Scientist: A lysine stands out among the acidic side chains of one helix on our target, an anti-sigma factor antagonist from the PVC group of bacteria.

The target sequence is MALVLKVVESKPRVFMVSLTGKLDSATYPALEEKIDYLISEGGAKVITLDLAELEFISSMGVRVMFKAKKDLARTGGSLFLARVPPPVAKVLEIISALPSMRIFSSVEELDAYLAKMQKEPGGA

The starting antibody Fv is VH: EVQLQESGPGLVKPSETLSLTCTVSGFSVRYSRVSWVRQPPGKGLEWLGVMRSRGRTTYNSVFKSRLTISKDNSKNQVSLKLSSVTAADTAVYYCARDDFILDALLYWGQGTLVTVSS VL: DIVLTQSPDSLAVSLGERATINCRASESITLRDITALHWFQQKPGQPPKLLIYRGSDRASGIPDRFSGSGSRTDFTLTISSLQAEDVAVYYCHQFFSEVWTFGGGTKVEIK

Here is the predicted structure of the unmutated complex.
């Protein structure tokens, strides 16, 4: 298997999905299904994709991220990215995805932001 | 509460098709994965295949040529058909749903025994 | 398909003693530090129950005498102090590939 996903619910309806391996045309359905479940059955308000161990991303992988962002926005939720490796960041730049995504460089930065969101519901 | 219930004939004749239905509640088969697992009497667990949320199926290669898994989202049901059965297909058949957070078959039906006999 | 081979097929252990169950995968089921292996407990007449997930994490309500370890192809389930209610068949299960598989099972009994 070229992609392994690990989900942690750090707070109610706040999820981190860690991606290990390659997110490409063969593996993107696994991520899409996971996100669909978290939104529809898990009631997700926040999903963060932790990309630290992601080796590669294709245009189909990026499309899954945009769909997730759109789906979350329909219910007032947010999609974030964390720890984007340089090869993946390059693809996101080429596709012009970086301006539309909130990206955290560290777990500490993400945790601080999520703590602020908890105290200010609605993403203040 | 998540529940799964297997139903279907308990007796099937050799060479015929075994047909079972898993009816679920507390979750939607539209957005979840449901697996079929069987256990011949006195033997181990055999994973047969999975119905995925978007309708794609994956089968254990041993059973792939005889196995069909389908679903009906409106009835919240997942069905199993196993063709050309023999006595070796006598088993308790379970449906089970994995937990996407754990990626584990966390929720199981009680199982239904299917006997293949003349 | 990825084959999981359990050993032993059966194991008799005195109450309070350690029980050790091995599972070997036909190819690596660990990617980096993520292990795609679960352990299930099954008692007679019941469906299987999740015991350990991702190689080493206990499922909710599972006593700390149960532990899992190993990586890549070699995995171990340990019951540090066997209790009477631990008499069961134990299965390893991999979800690394799209085709999921179970090990053959290990029956644990009181000696």
């Amino acid at each position: 298997m070229a992609l392994v996903l690990k989900v942690v619910e750090s707070k109610p309806r706040v999820f981190m999905v860690s991606l290990t391996g390659k997110l490409d045309s063969a593996t993107y359905p696994a991520l899409e299904e996971k996100i669909d479940y978290l939104i529809s059955e898990g009631g997700a308000k926040v999903i963060t994709l932790d990309l630290a161990e992601l080796e590669f991303i294709s245009s189909m992988g990026v499309r899954v991220m945009f769909k997730a962002k759109k789906d979350l926005a329909r219910t007032g939720g947010s999609l974030f990215l964390a720890r984007v490796p340089p090869p993946v960041a390059k693809v996101l730049e080429i596709i012009s995805a970086l301006p539309s995504m909130r990206i955290f460089s560290s777990v500490e930065e993400l945790d601080a932001y999520l703590a602020k969101m908890q105290k200010e519901p609605g993403g203040a | 509460e998540v529940q799964l219930q297997e139903s279907g004939p308990g007796l099937v004749k050799p060479s015929e098709t075994l047909s079972l239905t898993c009816t679920v509640s507390g979750f939607s088969v539209r957005y979840s994965r449901v697996s079929w697992v069987r256990q011949p009497p006195g033997k181990g667990l055999e994973w047969l295949g999975v119905m995925r949320s978007r309708g794609r199926t994956t089968y254990n290669s041993v059973f792939k040529s005889r196995l069909t898994i389908s679903k009906d989202n409106s009835k919240n049901q997942v069905s199993l058909k196993l063709s050309s059965v023999t006595a070796a297909d006598t088993a308790v058949y379970y449906c089970a749903r994995d937990d996407f957070i754990l990626d584990a078959l966390l929720y199981w039906g009680q199982g239904t025994l299917v006997t293949v006999s003349s | 398909d990825i084959v999981l081979t359990q050993s032993p097929d059966s194991l008799a252990v005195s109450l309070g003693e350690r029980a050790t169950i091995n599972c070997r995968a036909s190819e690596s089921i660990t990617l980096r530090d993520i292990t795609a292996l679960h352990w299930f407990q099954q008692k007679p007449g019941q469906p299987p129950k999740l015991l350990i997930y991702r190689g080493s994490d206990r499922a909710s309500g599972i006593p700390d005498r149960f532990s899992g370890s190993g990586s890549r192809t070699d995995f171990t389930l340990t019951i540090s102090s066997l209790q009477a209610e631990d008499v069961a068949v134990y299965y390893c299960h991999q979800f690394f590939s799209e085709v999921w598989t179970f090990g053959g099972g290990t029956k644990v009994e009181i000696k």

Colleague: Every structure and binding effect here is computed, not measured. HC and LC mark the antibody's heavy and light chains, each numbered sequentially; untagged residues are the target's.

Scientist: HC Asp103 forms a salt bridge with that lysine, Lys34, HC Asp99 grazes Tyr37, and LC Leu31 rests on Val4 and Thr20. What about HC aspartate 99 to glycine, HC aspartate 103 to leucine and LC leucine 31 to threonine?

Colleague: The predicted loss is large, with no reliable pose. Leucine cannot pair with Lys34, though any of these mutations could contribute. The starting design remains the incumbent, our best so far.

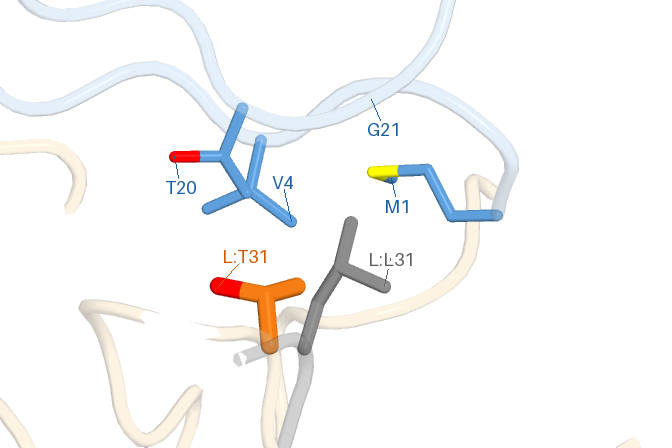
LC leucine 31 to threonine, overlaid on the starting pose near Val4 and Thr20, with old side chains gray, new ones orange and target residues blue. Dashes in these pictures mark polar contacts in a single prediction; the text counts only contacts that most of the models share.

Scientist: LC Ile34 also touches Val4. Suppose we combine LC isoleucine 34 to glutamate with HC aspartate 99 to leucine?

Colleague: That is predicted to bind worse. The leucine still only grazes Tyr37, while the glutamate meets Val4 and Thr20, probably poor company for a charge.

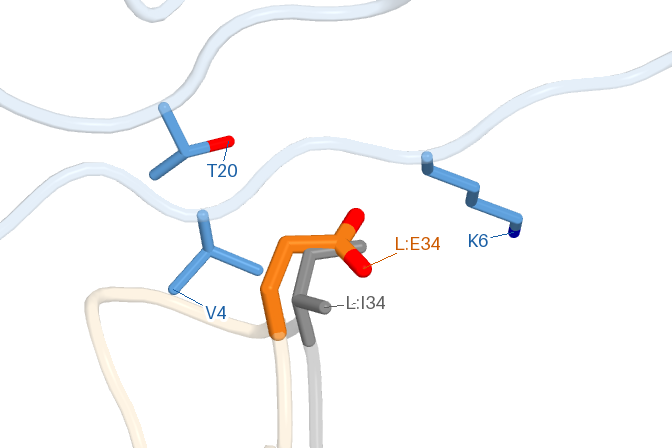
LC isoleucine 34 to glutamate, near Val4, Lys6 and Thr20.

Scientist: HC Arg52 pairs with Glu33, and HC Arg54 with Glu32 and Asp36. How about HC arginine 52 to proline and HC arginine 54 to leucine?

Colleague: They are predicted to be damaging. Proline hardly reaches Glu33; leucine lies against Glu32 and makes a backbone hydrogen bond with Glu33. Neither replaces the salt bridges, which likely explains it.

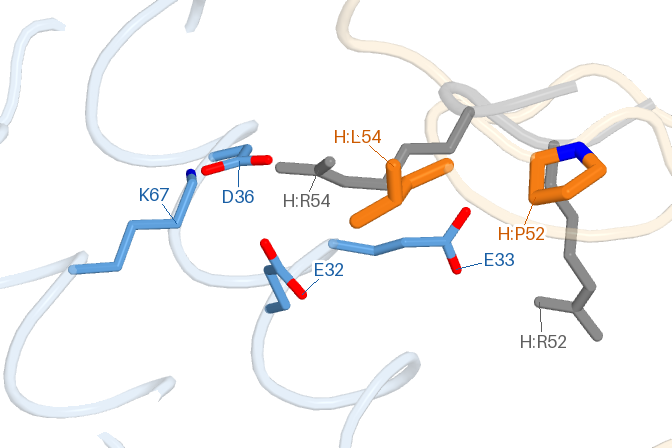
HC arginine 52 to proline and arginine 54 to leucine, near Glu32, Glu33 and Asp36.

Scientist: LC Arg32 touches Thr20 and bridges Glu53 and Glu55. What of LC arginine 32 to alanine, with HC aspartate 103 to asparagine at the Lys34 contact?

Colleague: The variant is predicted to bind far worse and finds no dependable pose. Neutralizing charge partners in two separate regions may be too much.

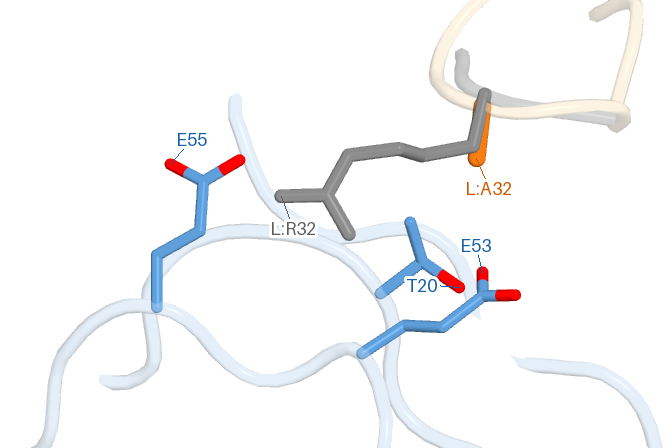
LC arginine 32 to alanine, near Thr20, Glu53 and Glu55.

Scientist: LC Phe96 sits on Val4, while LC Phe95 has no lasting contact. Consider LC phenylalanine 95 to leucine, LC phenylalanine 96 to methionine and HC aspartate 103 to tryptophan.

Colleague: A large predicted loss follows, leaving the pose uncertain. Lys34 again lacks its acidic partner, but the lost LC rings could also matter.

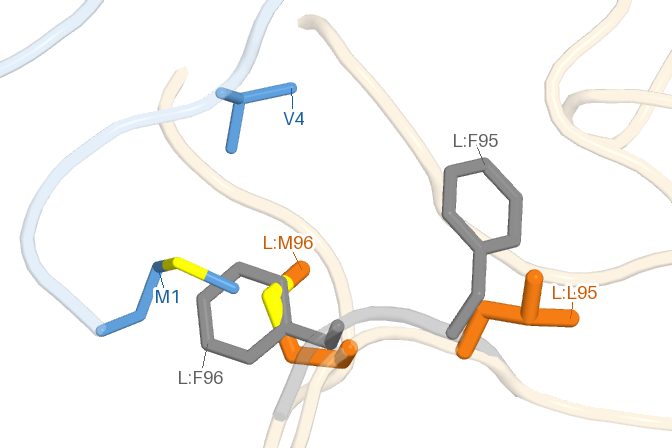
LC phenylalanine 95 to leucine and phenylalanine 96 to methionine, near Met1 and Val4.

Scientist: HC Phe100 lies against Lys34 and Tyr37. What happens with HC phenylalanine 100 to valine, HC arginine 54 to lysine and HC aspartate 103 to leucine?

Colleague: They are predicted to be severely damaging, with no trustworthy pose. Lysine preserves the charge, so I suspect the other two, without being able to separate them.

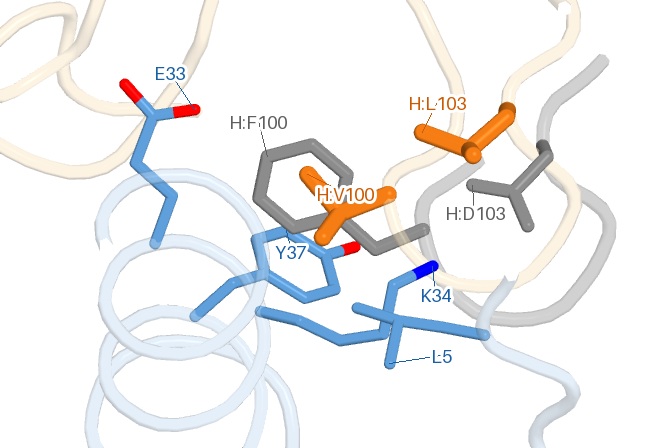
HC phenylalanine 100 to valine and aspartate 103 to leucine, near Lys34 and Tyr37.

Scientist: HC Ile101 touches Val7, and LC Arg54 leans on Lys6. And HC isoleucine 101 to alanine with LC arginine 54 to histidine?

Colleague: That is a predicted loss. Alanine scarcely reaches Val7 and histidine has no steady contact, so both seem too short for this strand.

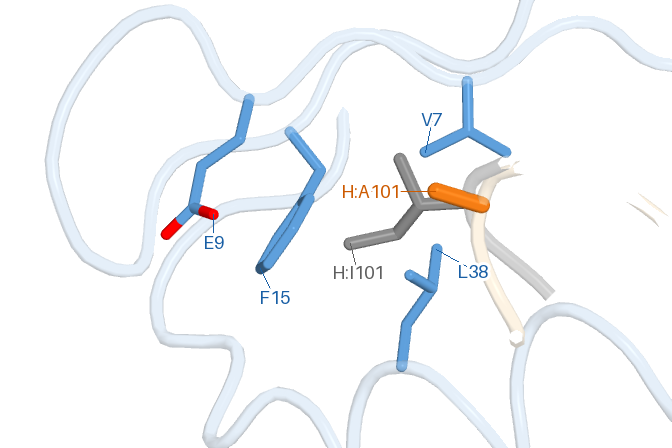
HC isoleucine 101 to alanine, near Val7, Phe15 and Leu38.

Scientist: HC Tyr31 rests on Ser40. Take HC tyrosine 31 to serine, HC arginine 54 to aspartate and LC phenylalanine 96 to leucine.

Colleague: The variant is predicted to bind worse. Serine hydrogen-bonds to Ser40 and Glu41, and leucine touches Ala2 instead of Val4. Aspartate gives up the salt bridges and sits near Glu33, where repulsion is likely.

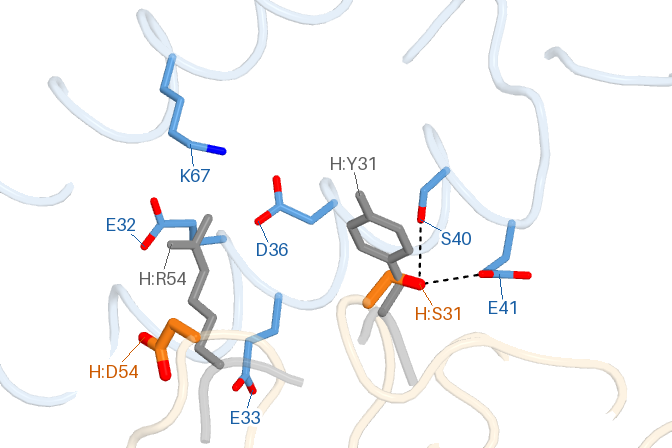
HC tyrosine 31 to serine and arginine 54 to aspartate, near Glu33, Ser40 and Glu41.

Scientist: What about HC arginine 52 to glutamate at Glu33, with LC arginine 54 to serine at Lys6?

Colleague: The pair is predicted to be damaging. Serine loses Lys6, and glutamate presses against Glu33, presumably turning attraction into repulsion.

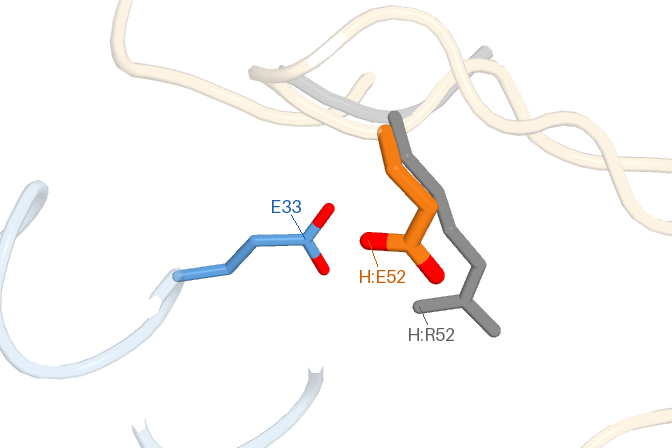
HC arginine 52 to glutamate, beside Glu33.

Scientist: At the Val7 and Lys34 contacts, how do HC isoleucine 101 to leucine and HC aspartate 103 to tryptophan fare?

Colleague: They are predicted to bind much worse, without a credible pose. Leucine is a conservative substitution, so suspicion falls again on replacing HC Asp103, although no variant changes it alone.

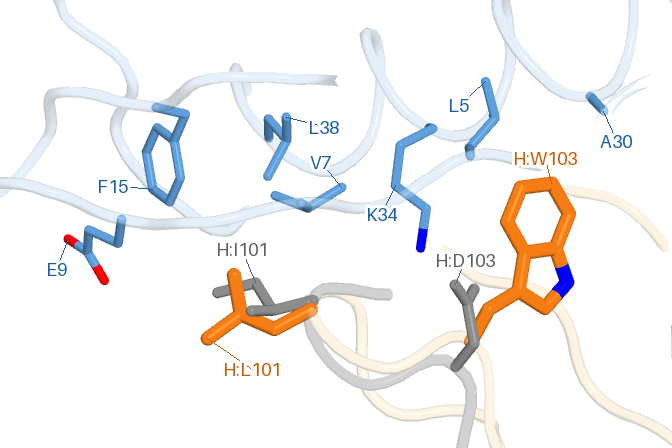
HC isoleucine 101 to leucine and aspartate 103 to tryptophan, near Val7 and Lys34.

Scientist: HC Ser28 brushes Glu41, and LC Ser97 has no stable contact. Suppose HC serine 28 to lysine and LC serine 97 to alanine?

Colleague: They are predicted to be tolerated, with essentially no change, and the incumbent stays. Lysine only brushes Glu41 and alanine remains unengaged, so both positions look peripheral.

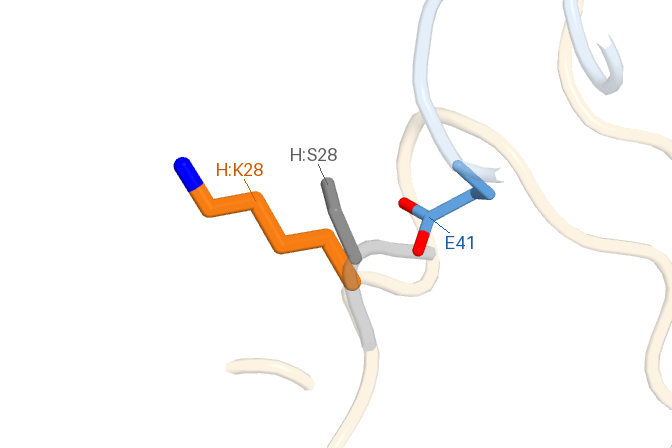
HC serine 28 to lysine, near Glu41.

Scientist: Next come HC tyrosine 31 to valine at Ser40, HC aspartate 99 to proline near Tyr37, and LC phenylalanine 95 to leucine.

Colleague: The predicted loss is large, and the pose unresolved. Proline restricts the backbone and might distort the third HC loop, but the contacts cannot settle that.

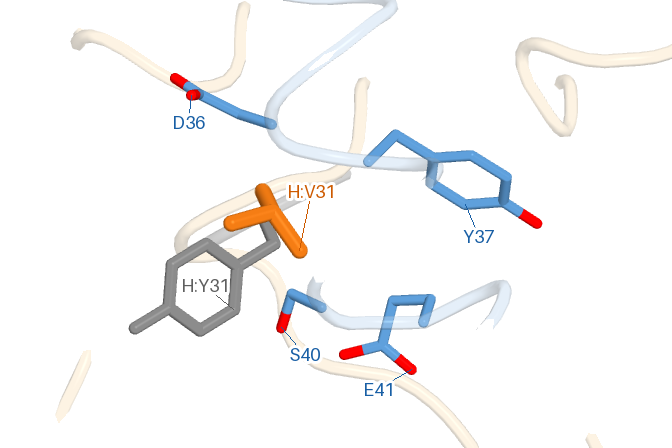
HC tyrosine 31 to valine, near Asp36, Ser40 and Glu41.

Scientist: HC Ser53 skims Glu33. What if HC serine 53 to lysine joins two mutations at Val4, LC leucine 31 to asparagine and LC phenylalanine 96 to tyrosine?

Colleague: That is predicted to be very damaging, with no convincing pose. Asparagine may cover Val4 poorly, though the cause is unclear.

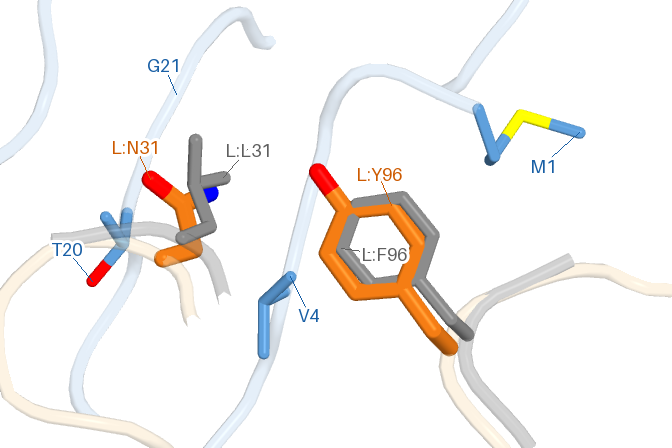
LC leucine 31 to asparagine and phenylalanine 96 to tyrosine, near Met1, Val4 and Thr20.

Scientist: And LC arginine 32 to phenylalanine, at Glu53 and Glu55, with LC serine 97 to aspartate?

Colleague: It is predicted to bind worse. The ring meets Thr20 and Glu53, while aspartate makes no lasting contact. Packing apparently cannot substitute for the salt bridges.

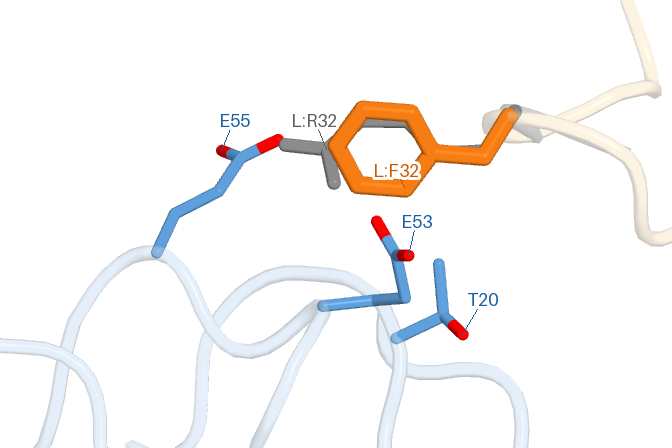
LC arginine 32 to phenylalanine, near Thr20, Glu53 and Glu55.

Scientist: Around Val4 and Thr20, what about LC leucine 31 to arginine and LC phenylalanine 96 to tryptophan?

Colleague: This is a predicted gain and becomes the incumbent. Arginine keeps both contacts, bridges to Glu55 and hydrogen-bonds to the Met1 backbone, although LC Arg32 loses some contacts. Tryptophan covers Met1 and Val4. Unlike threonine or asparagine, arginine offers a long nonpolar stem with a charged tip, which may suit this spot, but the mutations share the credit.

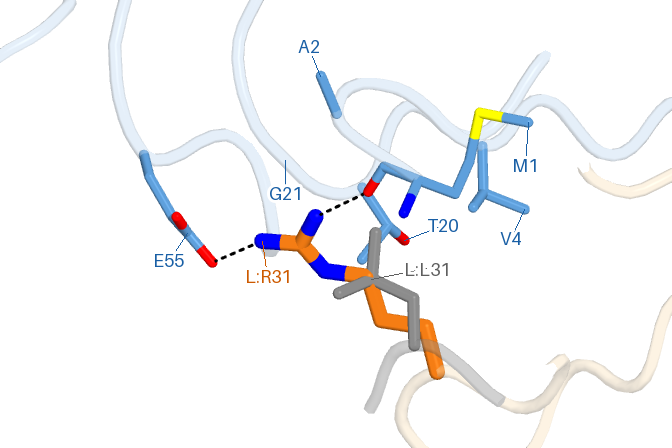
LC leucine 31 to arginine, near Met1, Val4, Thr20 and Glu55.

Scientist: In this incumbent, HC Phe100 touches Phe15, Tyr37, Leu38 and Gly42, and HC Leu102 has no steady contact. How about HC phenylalanine 100 to leucine and HC leucine 102 to isoleucine?

Colleague: They are predicted to be advantageous and are carried forward. Leucine meets Glu33, Lys34 and Tyr37, retaining a backbone hydrogen bond with Lys34; the new isoleucine stays unengaged. HC Arg97 now packs against Tyr37 and HC Ile101 against Leu38, so perhaps the loop seats better.

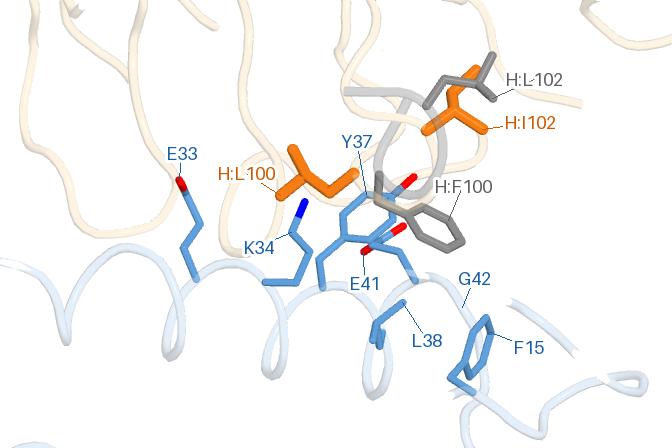
HC phenylalanine 100 to leucine and leucine 102 to isoleucine, near Lys34, Tyr37 and Leu38.

Scientist: Now HC Ser28 has a backbone hydrogen bond with Glu41, HC Tyr31 touches Ser40, and HC Arg33 bridges to Glu33. What of HC serine 28 to asparagine, HC tyrosine 31 to histidine and HC arginine 33 to tyrosine?

Colleague: The variant is predicted to bind better and takes over. Asparagine keeps the backbone bond. Histidine hydrogen-bonds to Asp36 and touches Ser40 and Glu41, while tyrosine packs and hydrogen-bonds with Glu33. HC Ile101 trades Val7 for Tyr37. Polar rings plausibly suit this acidic helix, though no mutation is isolated.

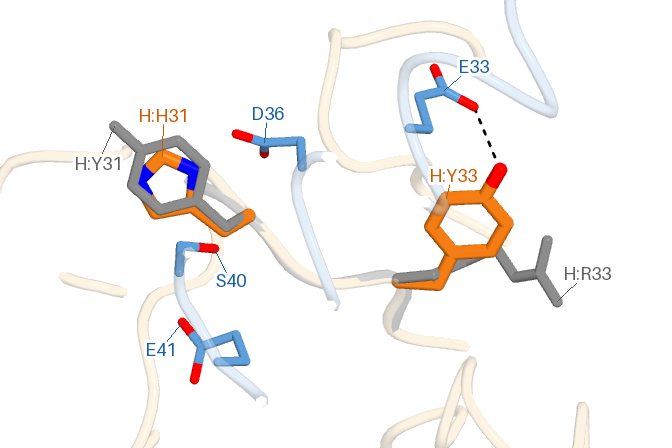
HC tyrosine 31 to histidine and arginine 33 to tyrosine, near Glu33, Asp36, Ser40 and Glu41.

Scientist: Which design is best overall?

Colleague: That last one, with a confidently modelled interface, is predicted to bind far better than the start.

Its sequence is VH: EVQLQESGPGLVKPSETLSLTCTVSGFNVRHSYVSWVRQPPGKGLEWLGVMRSRGRTTYNSVFKSRLTISKDNSKNQVSLKLSSVTAADTAVYYCARDDLIIDALLYWGQGTLVTVSS VL: DIVLTQSPDSLAVSLGERATINCRASESITRRDITALHWFQQKPGQPPKLLIYRGSDRASGIPDRFSGSGSRTDFTLTISSLQAEDVAVYYCHQFWSEVWTFGGGTKVEIK

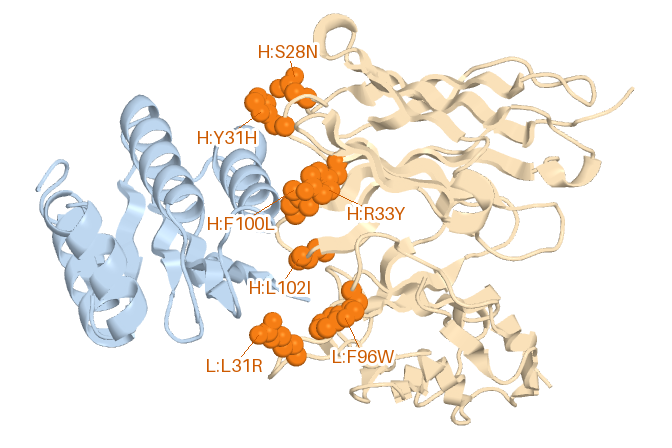
The final complex, with target pale blue, binder pale orange and mutated side chains as orange spheres.

Scientist: So what does this target want?

Colleague: The predictions favor matched charges around a nonpolar center. That means aspartate at HC 103 for Lys34, and arginines at HC 52, 54 and 97 and LC 31 and 32 for the target's glutamates. Aliphatic side chains at HC 100 and 101 cover Tyr37, Phe15 and Leu38, with hydrogen-bonding rings at HC 31 and 33 along the helix. LC Ile34, Arg54 and Trp96 cover the target's N-terminal stretch.

They argue against replacing HC Asp103, putting acids opposite Glu33 or against Val4, and shortening HC Ile101 or LC Arg54. Since mutations always come in groups, each individual preference remains an inference.